# A nanobody against a bacterial copper-zinc superoxide dismutase

The target is a copper-zinc superoxide dismutase from Eubacteriales, possibly one domain of the full protein. The site is a face of β-strands bordered by loops near the two ends of the chain. The binder is a 124-residue nanobody, numbered sequentially like the target and not by an antibody scheme. All structures and binding outcomes here are predictions, with no experiment behind them.

Target sequence: MFKVIQEIPSAHATIKGSEAYESIQGNVYLYEVYGGTVLMGEIYGIPPELERESGGFYGFHIHEGGSCTGSSQDEFADAKSHYNPEGVPHPRHAGDLPPLMSHNGIAWMEVYTGRFYPEEVIGRTIIIHGMPDDFRSQPSGNSGEKIACGEIMEWEG

Starting nanobody: QVQLVESGGGLVQAGGSLRLSCAASERIFRGYAMGWFRQAPGKEREFVAAIDMPGDYTDYADSVKGRFTISRDNNKNTISLQMNSLKPEDTAVYYCAAFRSFLGRRSLLLPDHWGQGTQVTVSS

Predicted starting complex, target first:
């Protein structure tokens, strides 16, 4: 039996939408638990048209890069590839997570993973993709463009 | 043990300003989203403003947008509500609240902790 989630996070990321999806905002909190991490995500402002196109599911991954910056061609290029310290194929990357699911522009999820403790991913990024992760295609599950990003930081309170 | 304590209420003339503060225990301040509700005599408690745990996102009731500002002070473990351009309709008891998810910020049922309230009276 896993411990009940502690009240104070170990790390967090403030999520901000890309230029094309400025309405997307939210937070992801990371809690250290026995054997790994519980992530709690709360995302708002997902546009109705995106929700229709995606079917309400979005790829959700930790990327090894530490910045939500990039270029005009890829706004979040500096997030780099999925966090994958063991060099294994998708969907076995340490940074591979279940998808977000939205209803009426809101996504909430809480998930356990034993693939990392929160301190291992401080200084990396969280990426939300605009299409569902198929959990088979390399390298990213054919999950489409990056629509939102957040830098993972130590929670200071 | 009291976990949330409001201060700064009082009597002010219409058009005036007040600043409310809510002191929270370290556990509550570091682990919860926080906000303000108010209750006028004979009315239901209603949402006023909220701020997420990091302090990056805020929300306001339509009736106070542009006049009220919520903020966090990590050094004092407090949130504040700066209330400008006050109207007689703002007269109420103001309550500090803490809740586990910013998604629940507008609900009367989801706060885990409430303060005792502070009276604000705006005279015409």
């Amino acid at each position: 039996m896993f411990k009940v989630i502690q009240e104070i996070p170990s790390a967090h990321a403030t999520i901000k939408g890309s230029e094309a999806y400025e309405s997307i905002q939210g937070n992801v909190y990371l809690y250290e638990v026995y054997g790994g991490t519980v992530l709690m995500g709360e995302i708002y402002g997902i546009p109705p048209e995106l929700e229709r196109e995606s079917g309400g599911f979005y790829g959700f991954h930790i990327h090894e890069g530490g910045s939500c910056t990039g270029s005009s061609q890829d706004e979040f290029a500096d997030a780099k590839s999925h966090y994958n310290p063991e060099g294994v194929p998708h969907p076995r990357h340490a940074g591979d997570l279940p998808p977000l699911m939205s209803h009426n522009g809101i996504a909430w999820m809480e998930v356990y993973t034993g693939r990392f403790y929160p301190e291992e991913v401080i200084g990396r990024t969280i990426i939300i993709h605009g299409m569902p992760d198929d959990f088979r295609s390399q390298p990213s599950g054919n999950s489409g463009e990056k629509i939102a990003c957040g830098e993972i930081m130590e929670w200071e309170g | 043990q009291v976990q949330l304590v409001e201060s700064g209420g009082g009597l002010v003339q219409a058009g005036g300003s007040l600043r409310l503060s809510c002191a929270a225990s370290e556990r509550i301040f570091r682990g919860y989203a926080m906000g303000w509700f108010r209750q006028a005599p004979g009315k239901e408690r209603e949402f006023v403003a909220a701020i997420d745990m990091p302090g990056d996102y805020t929300d306001y009731a339509d009736s106070v947008k542009g006049r009220f500002t919520i903020s966090r002070d990590n050094n004092k473990n407090t949130i504040s509500l700066q209330m400008n351009s006050l109207k007689p309709e703002d007269t109420a008891v103001y309550y500090c609240a803490a809740f586990r998810s910013f998604l629940g910020r507008r609900s009367l049922l989801l706060p885990d902790h409430w303060g005792q309230g502070t009276q604000v009276t705006v005279s015409s």

At the outset, CDR1 meets the target's terminal loops around Glu7 and Trp155, CDR2 lies across Thr14, Asn27 and Tyr29, and CDR3 reaches Glu42, Tyr44, Ile106 and Trp108. Each variant is built on and compared with the template, the best design so far. Changes always refer to nanobody residues.

## CDR1 and CDR2 on the loops and strands

Gly31→His, in CDR1, has a strongly negative predicted effect. The glycine only grazes the target's Glu7 and Ile8, and with histidine there is no reliable pose. The ring may not fit, or the loop may need a backbone conformation that favors glycine.

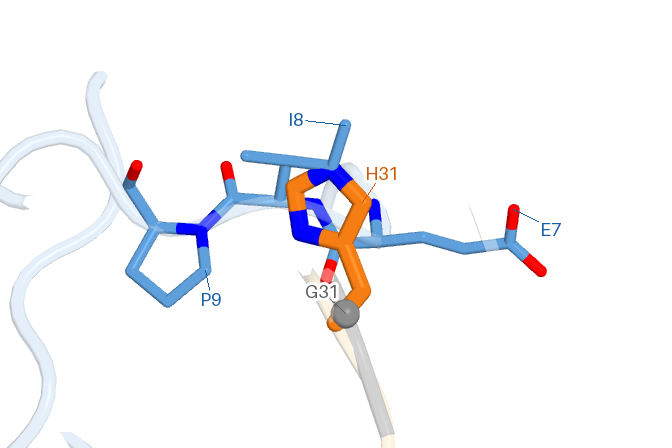
Gly31→His laid onto the earlier pose near target Glu7, Ile8 and Pro9, with the old side chain gray, the new one orange and target residues blue, as in all close-ups. Here and below, any dashes link polar atoms that lie close in one sampled model; the discussion ignores those that don't recur across predictions.

With Asp56→Asn in CDR2, predicted affinity is higher, and this variant becomes the template. Both residues hydrogen-bond to the target's Thr14, and only the aspartate also packs against it, so the contacts do not explain the gain. Shedding a negative charge may help against an acidic target.

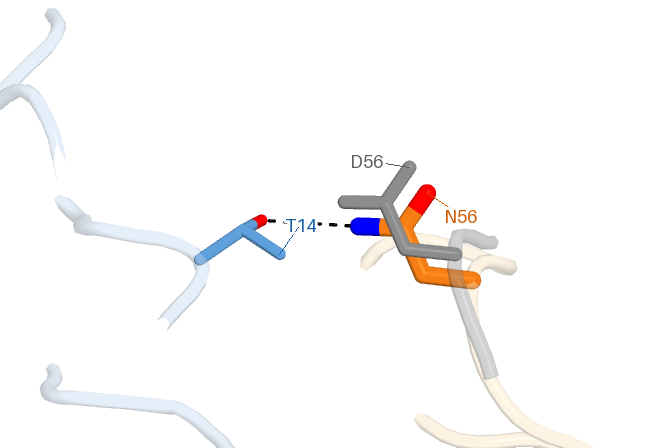
Asp56→Asn beside target Thr14.

The modelled interface deteriorates sharply with Asp52→Pro, also in CDR2. The aspartate hydrogen-bonds to the target's Asn27, whereas the proline variant cannot be placed with confidence. Proline removes a polar group and constrains the backbone, and either could disturb the loop.

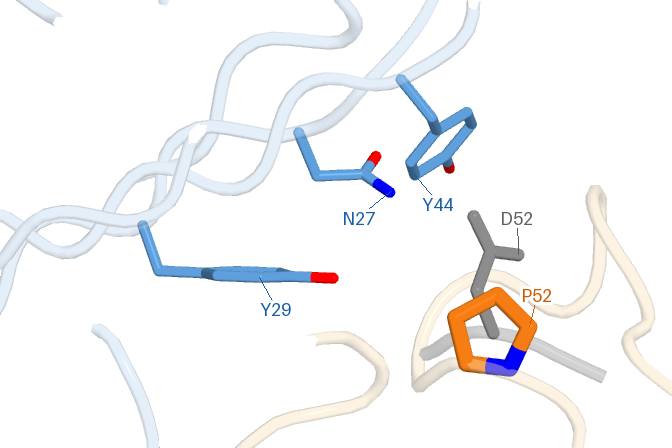
Asp52→Pro with target Asn27, Tyr29 and Tyr44.

## CDR3 and the neighboring loops

Gly104→Tyr, in CDR3, leaves predicted affinity essentially unchanged. The glycine has no persistent contact, and the tyrosine reaches the target's Met1. A chain terminus is often mobile, so packing there may be worth little. The template keeps its glycine.

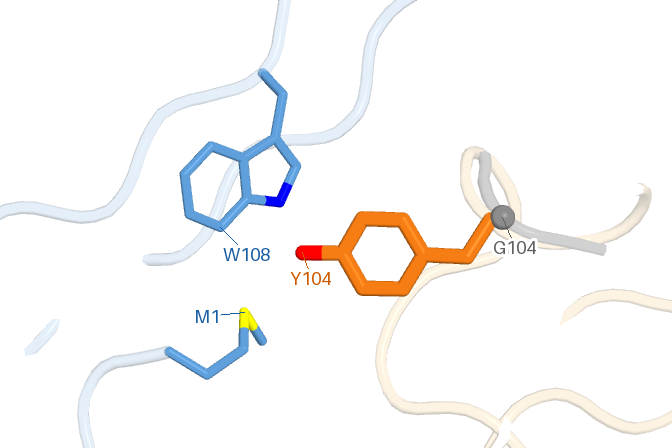
Gly104→Tyr with target Met1 and Trp108.

For Tyr32→Asn + Asp52→Tyr, spanning CDR1 and CDR2, the predicted effect is strongly negative. In the template, Tyr32 packs against and hydrogen-bonds to the target's Glu7, while Asp52 bonds to Asn27. The variant has no dependable pose, and the loss cannot be assigned to either change alone.

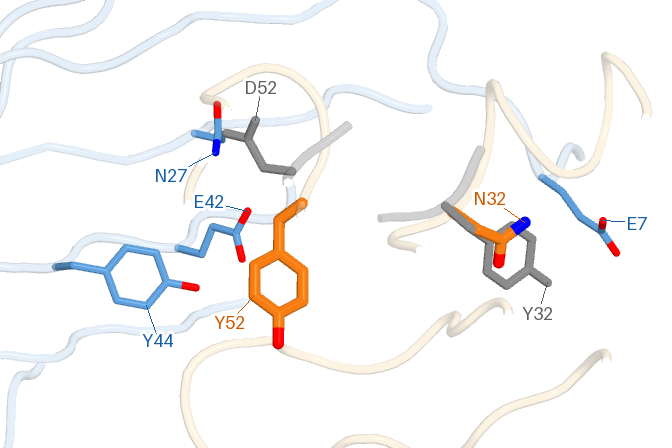
Tyr32→Asn + Asp52→Tyr with target Glu7, Asn27, Glu42 and Tyr44.

Leu108→Gly, in CDR3, is neutral in the prediction and is not kept. Neither residue holds a contact with the target, so the leucine appears dispensable here.

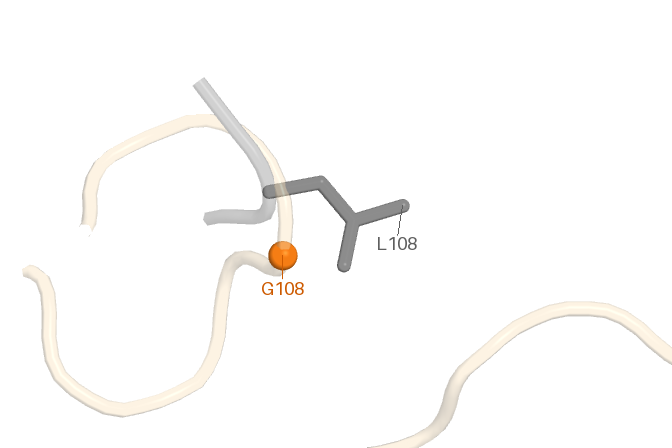
Leu108→Gly, with no target residue near enough to draw.

Leu110→Gly makes no appreciable difference to predicted affinity, and the template stands. This CDR3 position also lacks a lasting target contact before and after.

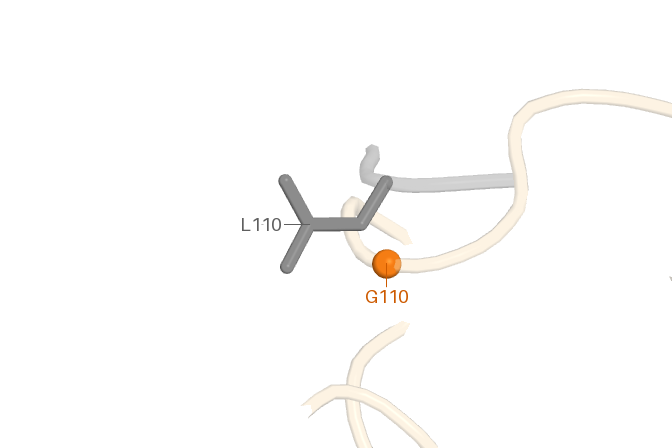
Leu110→Gly, with no target residue within drawing range.

With Ser107→Phe + Leu108→Gly, the modelled interface improves, and both changes enter the template. The serine made no regular contact, but the phenylalanine packs against the target's Ile106 and Trp108, a hydrophobic patch well suited to an aromatic ring. Gly108 stays off the target.

Nearby, the nanobody's Ser101 gains packing and a hydrogen bond with Trp108, while its Leu103 trades that tryptophan for a backbone hydrogen bond to Glu42. In CDR2, Pro54 leaves the target's His12. Since Leu108→Gly alone was neutral, the phenylalanine is the likely source of the gain, though the glycine could help it settle.

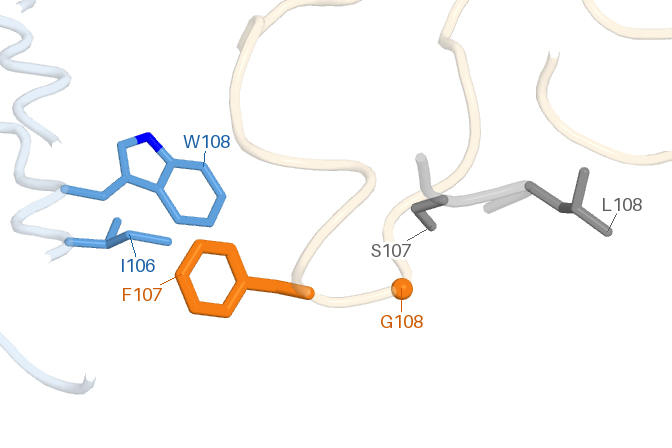
Ser107→Phe + Leu108→Gly at target Ile106 and Trp108, with the old binder laid onto the new pose.

## Around Glu7, Asn27 and the central strands

Predicted affinity is much lower with Gly31→Val. Valine packs against the target's Glu7, which glycine hardly touched, but the adjacent Tyr32 loses both its hydrogen bond and its packing with that glutamate. Together with the histidine result, this suggests that a side chain at 31 upsets the seating of CDR1.

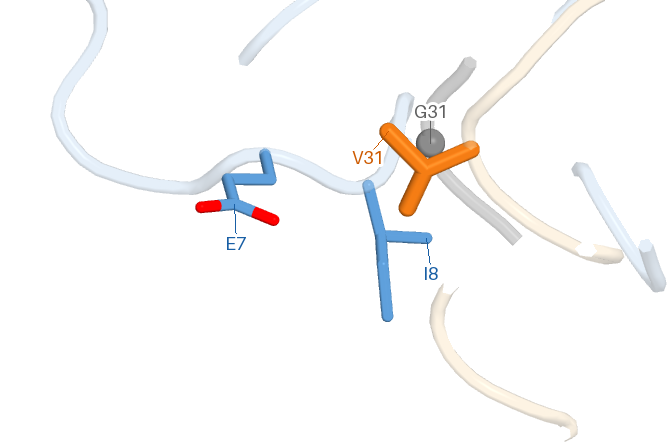
Gly31→Val beside target Glu7 and Ile8.

Asp52→Asn has no clear predicted effect, so the aspartate stays. The hydrogen bond to the target's Asn27 gives way to glancing contact with Asn27 and Tyr29. Elsewhere in CDR2, Pro54, Asn56 and Tyr57 lose contacts with the target's Asn27, Thr14 and Gly26 respectively, while Leu103 in CDR3 regains Trp108. Apparently neither the charge nor the hydrogen bond at 52 is essential if the residue remains small and polar.

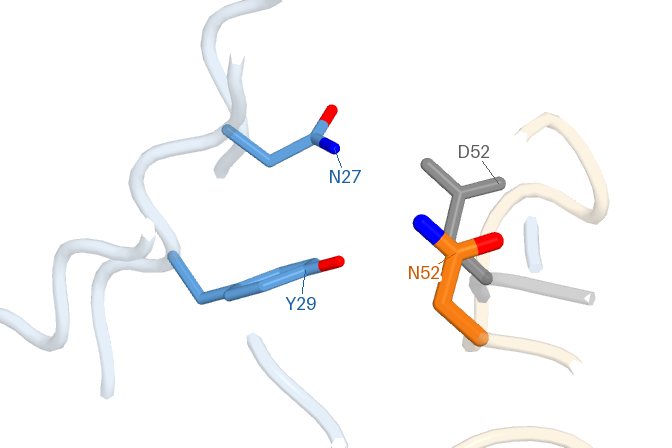
Asp52→Asn beside target Asn27 and Tyr29.

Tyr32→Leu lowers predicted affinity. Tyrosine gives the target's Glu7 both a ring to pack against and a hydrogen bond, whereas leucine, shorter and without a hydroxyl, keeps no stable contact. Hydrophobic bulk alone seems a poor match for this carboxylate.

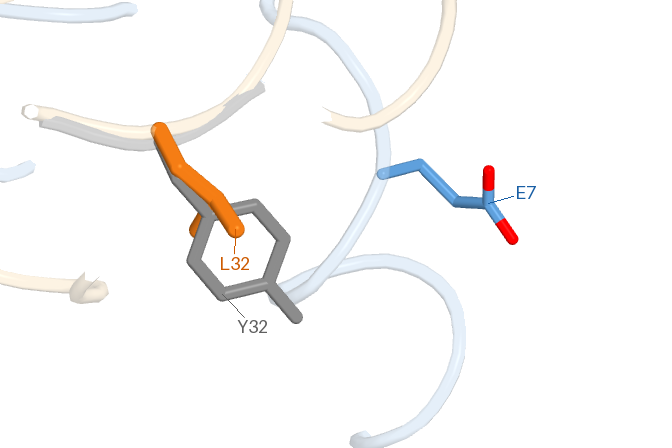
Tyr32→Leu beside target Glu7.

Asp52→Leu + Asn56→Asp makes the modelled interface deteriorate severely. The template's residues hydrogen-bond to the target's Asn27 and Thr14, and the variant yields no trustworthy pose. Asp56 was compatible with a pose in the starting design, so the nonpolar leucine is the stronger suspect, although it is not tested alone.

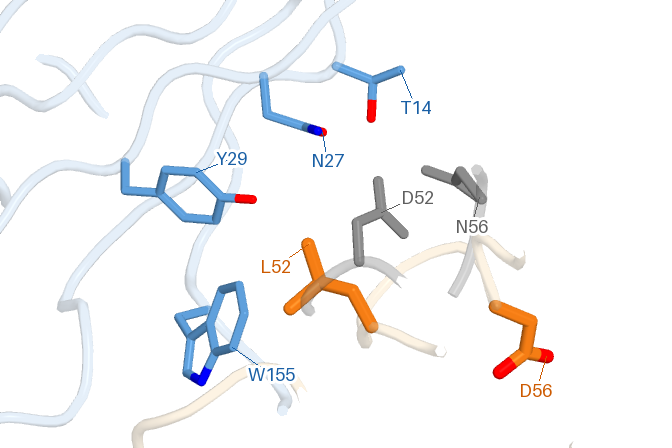
Asp52→Leu + Asn56→Asp with target Thr14, Asn27, Tyr29 and Trp155.

Predicted affinity holds about level with Phe102→Ile + Arg106→Glu, both in CDR3, and neither is carried forward. Isoleucine loses the packing on the target's Tyr44 but keeps the hydrogen bond to Glu42, which comes from the backbone. Glu106 packs on the target's Ile106, which the arginine only brushed.

Other contacts shift too. The nanobody's Pro54 picks up His12, Leu103 exchanges its Glu42 bond for packing on Trp108, Tyr57 leaves Gln25 and Gly26, and Asp52 comes close to the like-charged Glu42. The two changes may each be tolerated, or may offset one another.

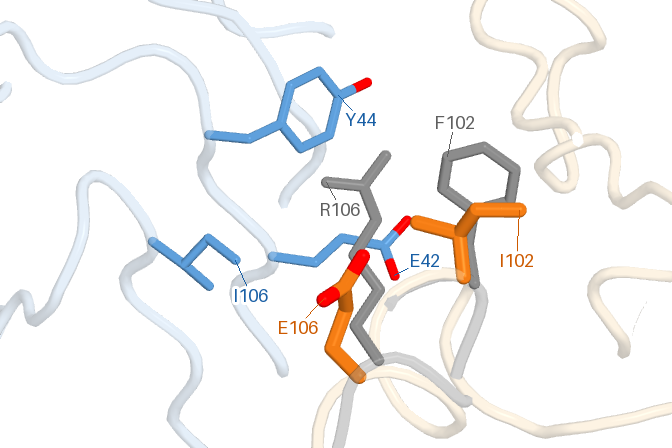
Phe102→Ile + Arg106→Glu with target Glu42, Tyr44 and Ile106.

The predicted effect of Pro54→Phe, in CDR2, is large and negative. Proline nestles against the target's Asn27, Tyr29 and Trp155. Phenylalanine keeps only Trp155 and adds His12, and new contacts from the nanobody's Tyr57 to Asn27 and Arg100 to Met1 do not compensate. The compact proline probably both fits this spot and shapes the turn.

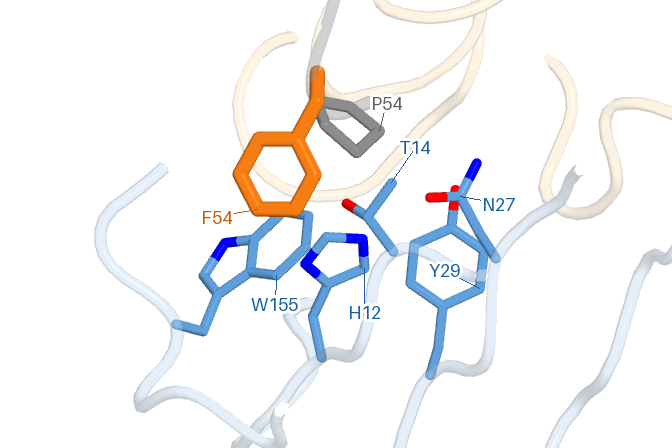
Pro54→Phe among target His12, Thr14, Asn27, Tyr29 and Trp155.

## The Trp108 patch and the C-terminal edge

Gly104→Tyr, now made on the template carrying Phe107 and Gly108, raises predicted affinity and is adopted. The glycine skims the target's Trp108, and the tyrosine packs against it. The nanobody's Leu103 also returns to Trp108, giving up its backbone bond to Glu42. Its Arg30 gains packing on Gly157, and Asp52 sits near Glu42.

Earlier, this same tyrosine reached Met1 to no benefit. The intervening changes at 107 and 108 seem to have positioned CDR3 so that the ring can join the cluster around the tryptophan.

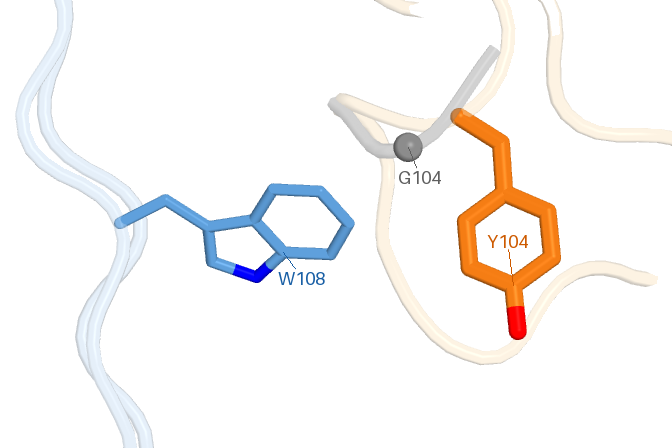
Gly104→Tyr beside target Trp108.

Phe107→His gives lower predicted affinity. The phenylalanine's packing on the target's Ile106 and Trp108 disappears, and histidine finds no lasting replacement. The nanobody's Asp52 is no longer close to Glu42, but any relief of repulsion is insufficient. Like the original serine, histidine is probably too polar for this patch.

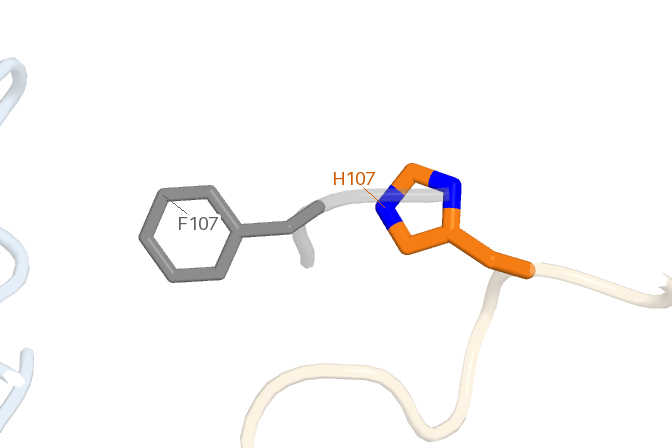
Phe107→His, with the old binder laid onto the new pose and no target residue near enough to draw.

With Arg30→Glu in CDR1, predicted affinity falls steeply. The contacts give no explanation, since both residues pack on the target's Ile8 and Gly157 and make a backbone hydrogen bond to Trp155. Electrostatics is a plausible cause, as the change reverses a positive charge in a region containing the target's Glu7, Glu156 and C-terminus.

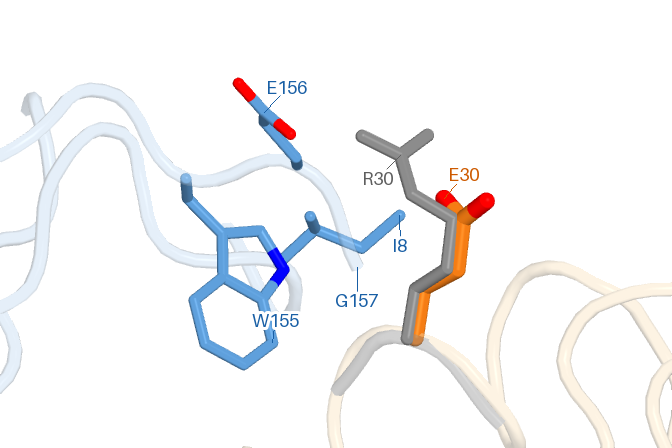
Arg30→Glu with target Ile8, Trp155, Glu156 and Gly157.

The modelled interface deteriorates with Ser101→His in CDR3. Serine hydrogen-bonds to the target's Glu42 and packs on Trp108. Histidine packs on Met40 and Trp108 and bonds to the latter, but gives up Glu42. The nanobody's Leu103 also loses Ile106 and Trp108, and Asp52 no longer lies near Glu42. The larger ring seems to make its own contacts at the expense of Leu103.

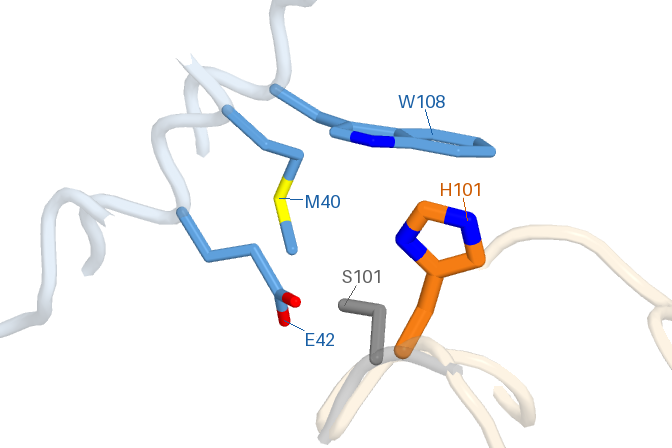
Ser101→His with target Met40, Glu42 and Trp108.

## The interface as a whole

The best design carries Asp56→Asn + Gly104→Tyr + Ser107→Phe + Leu108→Gly. Its predicted affinity is much higher than that of the start, and its interface is modelled with confidence. The nanobody's Arg106 and Leu109 now also pack on the target's Ile106 and Trp108 respectively, and Tyr57 rests on Tyr44.

Final nanobody: QVQLVESGGGLVQAGGSLRLSCAASERIFRGYAMGWFRQAPGKEREFVAAIDMPGNYTDYADSVKGRFTISRDNNKNTISLQMNSLKPEDTAVYYCAAFRSFLYRRFGLLPDHWGQGTQVTVSS

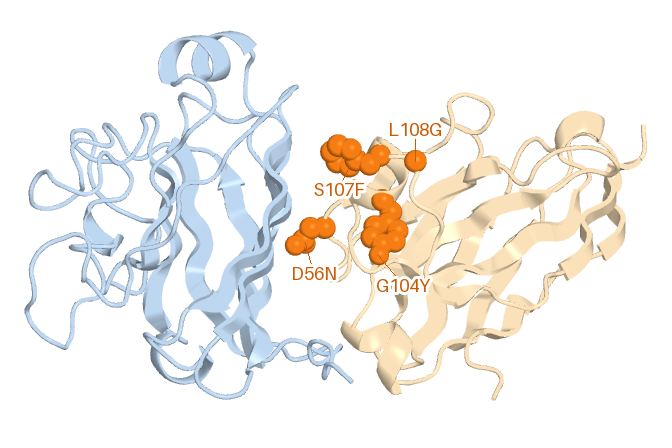
The whole final complex, with the target pale blue, the binder pale orange and side chains that differ from the start as orange spheres.

The predictions favor hydrophobic and aromatic cover for the target's Ile106 and Trp108. In CDR3 that means Leu103, Phe107 and, in the company of Phe107 and Gly108, Tyr104, with a small serine at 101 bonding to Glu42. Histidine is disfavored at both 101 and 107, while the leucines at 108 and 110 appear dispensable.

In CDR2, the predictions favor a small polar residue at 52, a compact proline at 54 against the target's Tyr29 and Trp155, and asparagine over aspartate at 56. They argue against proline at 52, probably bulky residues there too, and phenylalanine at 54.

At the acidic edge, they favor glycine at 31, a tyrosine at 32 that can bond to the target's Glu7, and arginine at 30. Arg27 keeps a salt bridge to Glu7, though its importance is untested. The changes to avoid in CDR1 are an added side chain at 31, loss of the tyrosine at 32 and a negative charge at 30.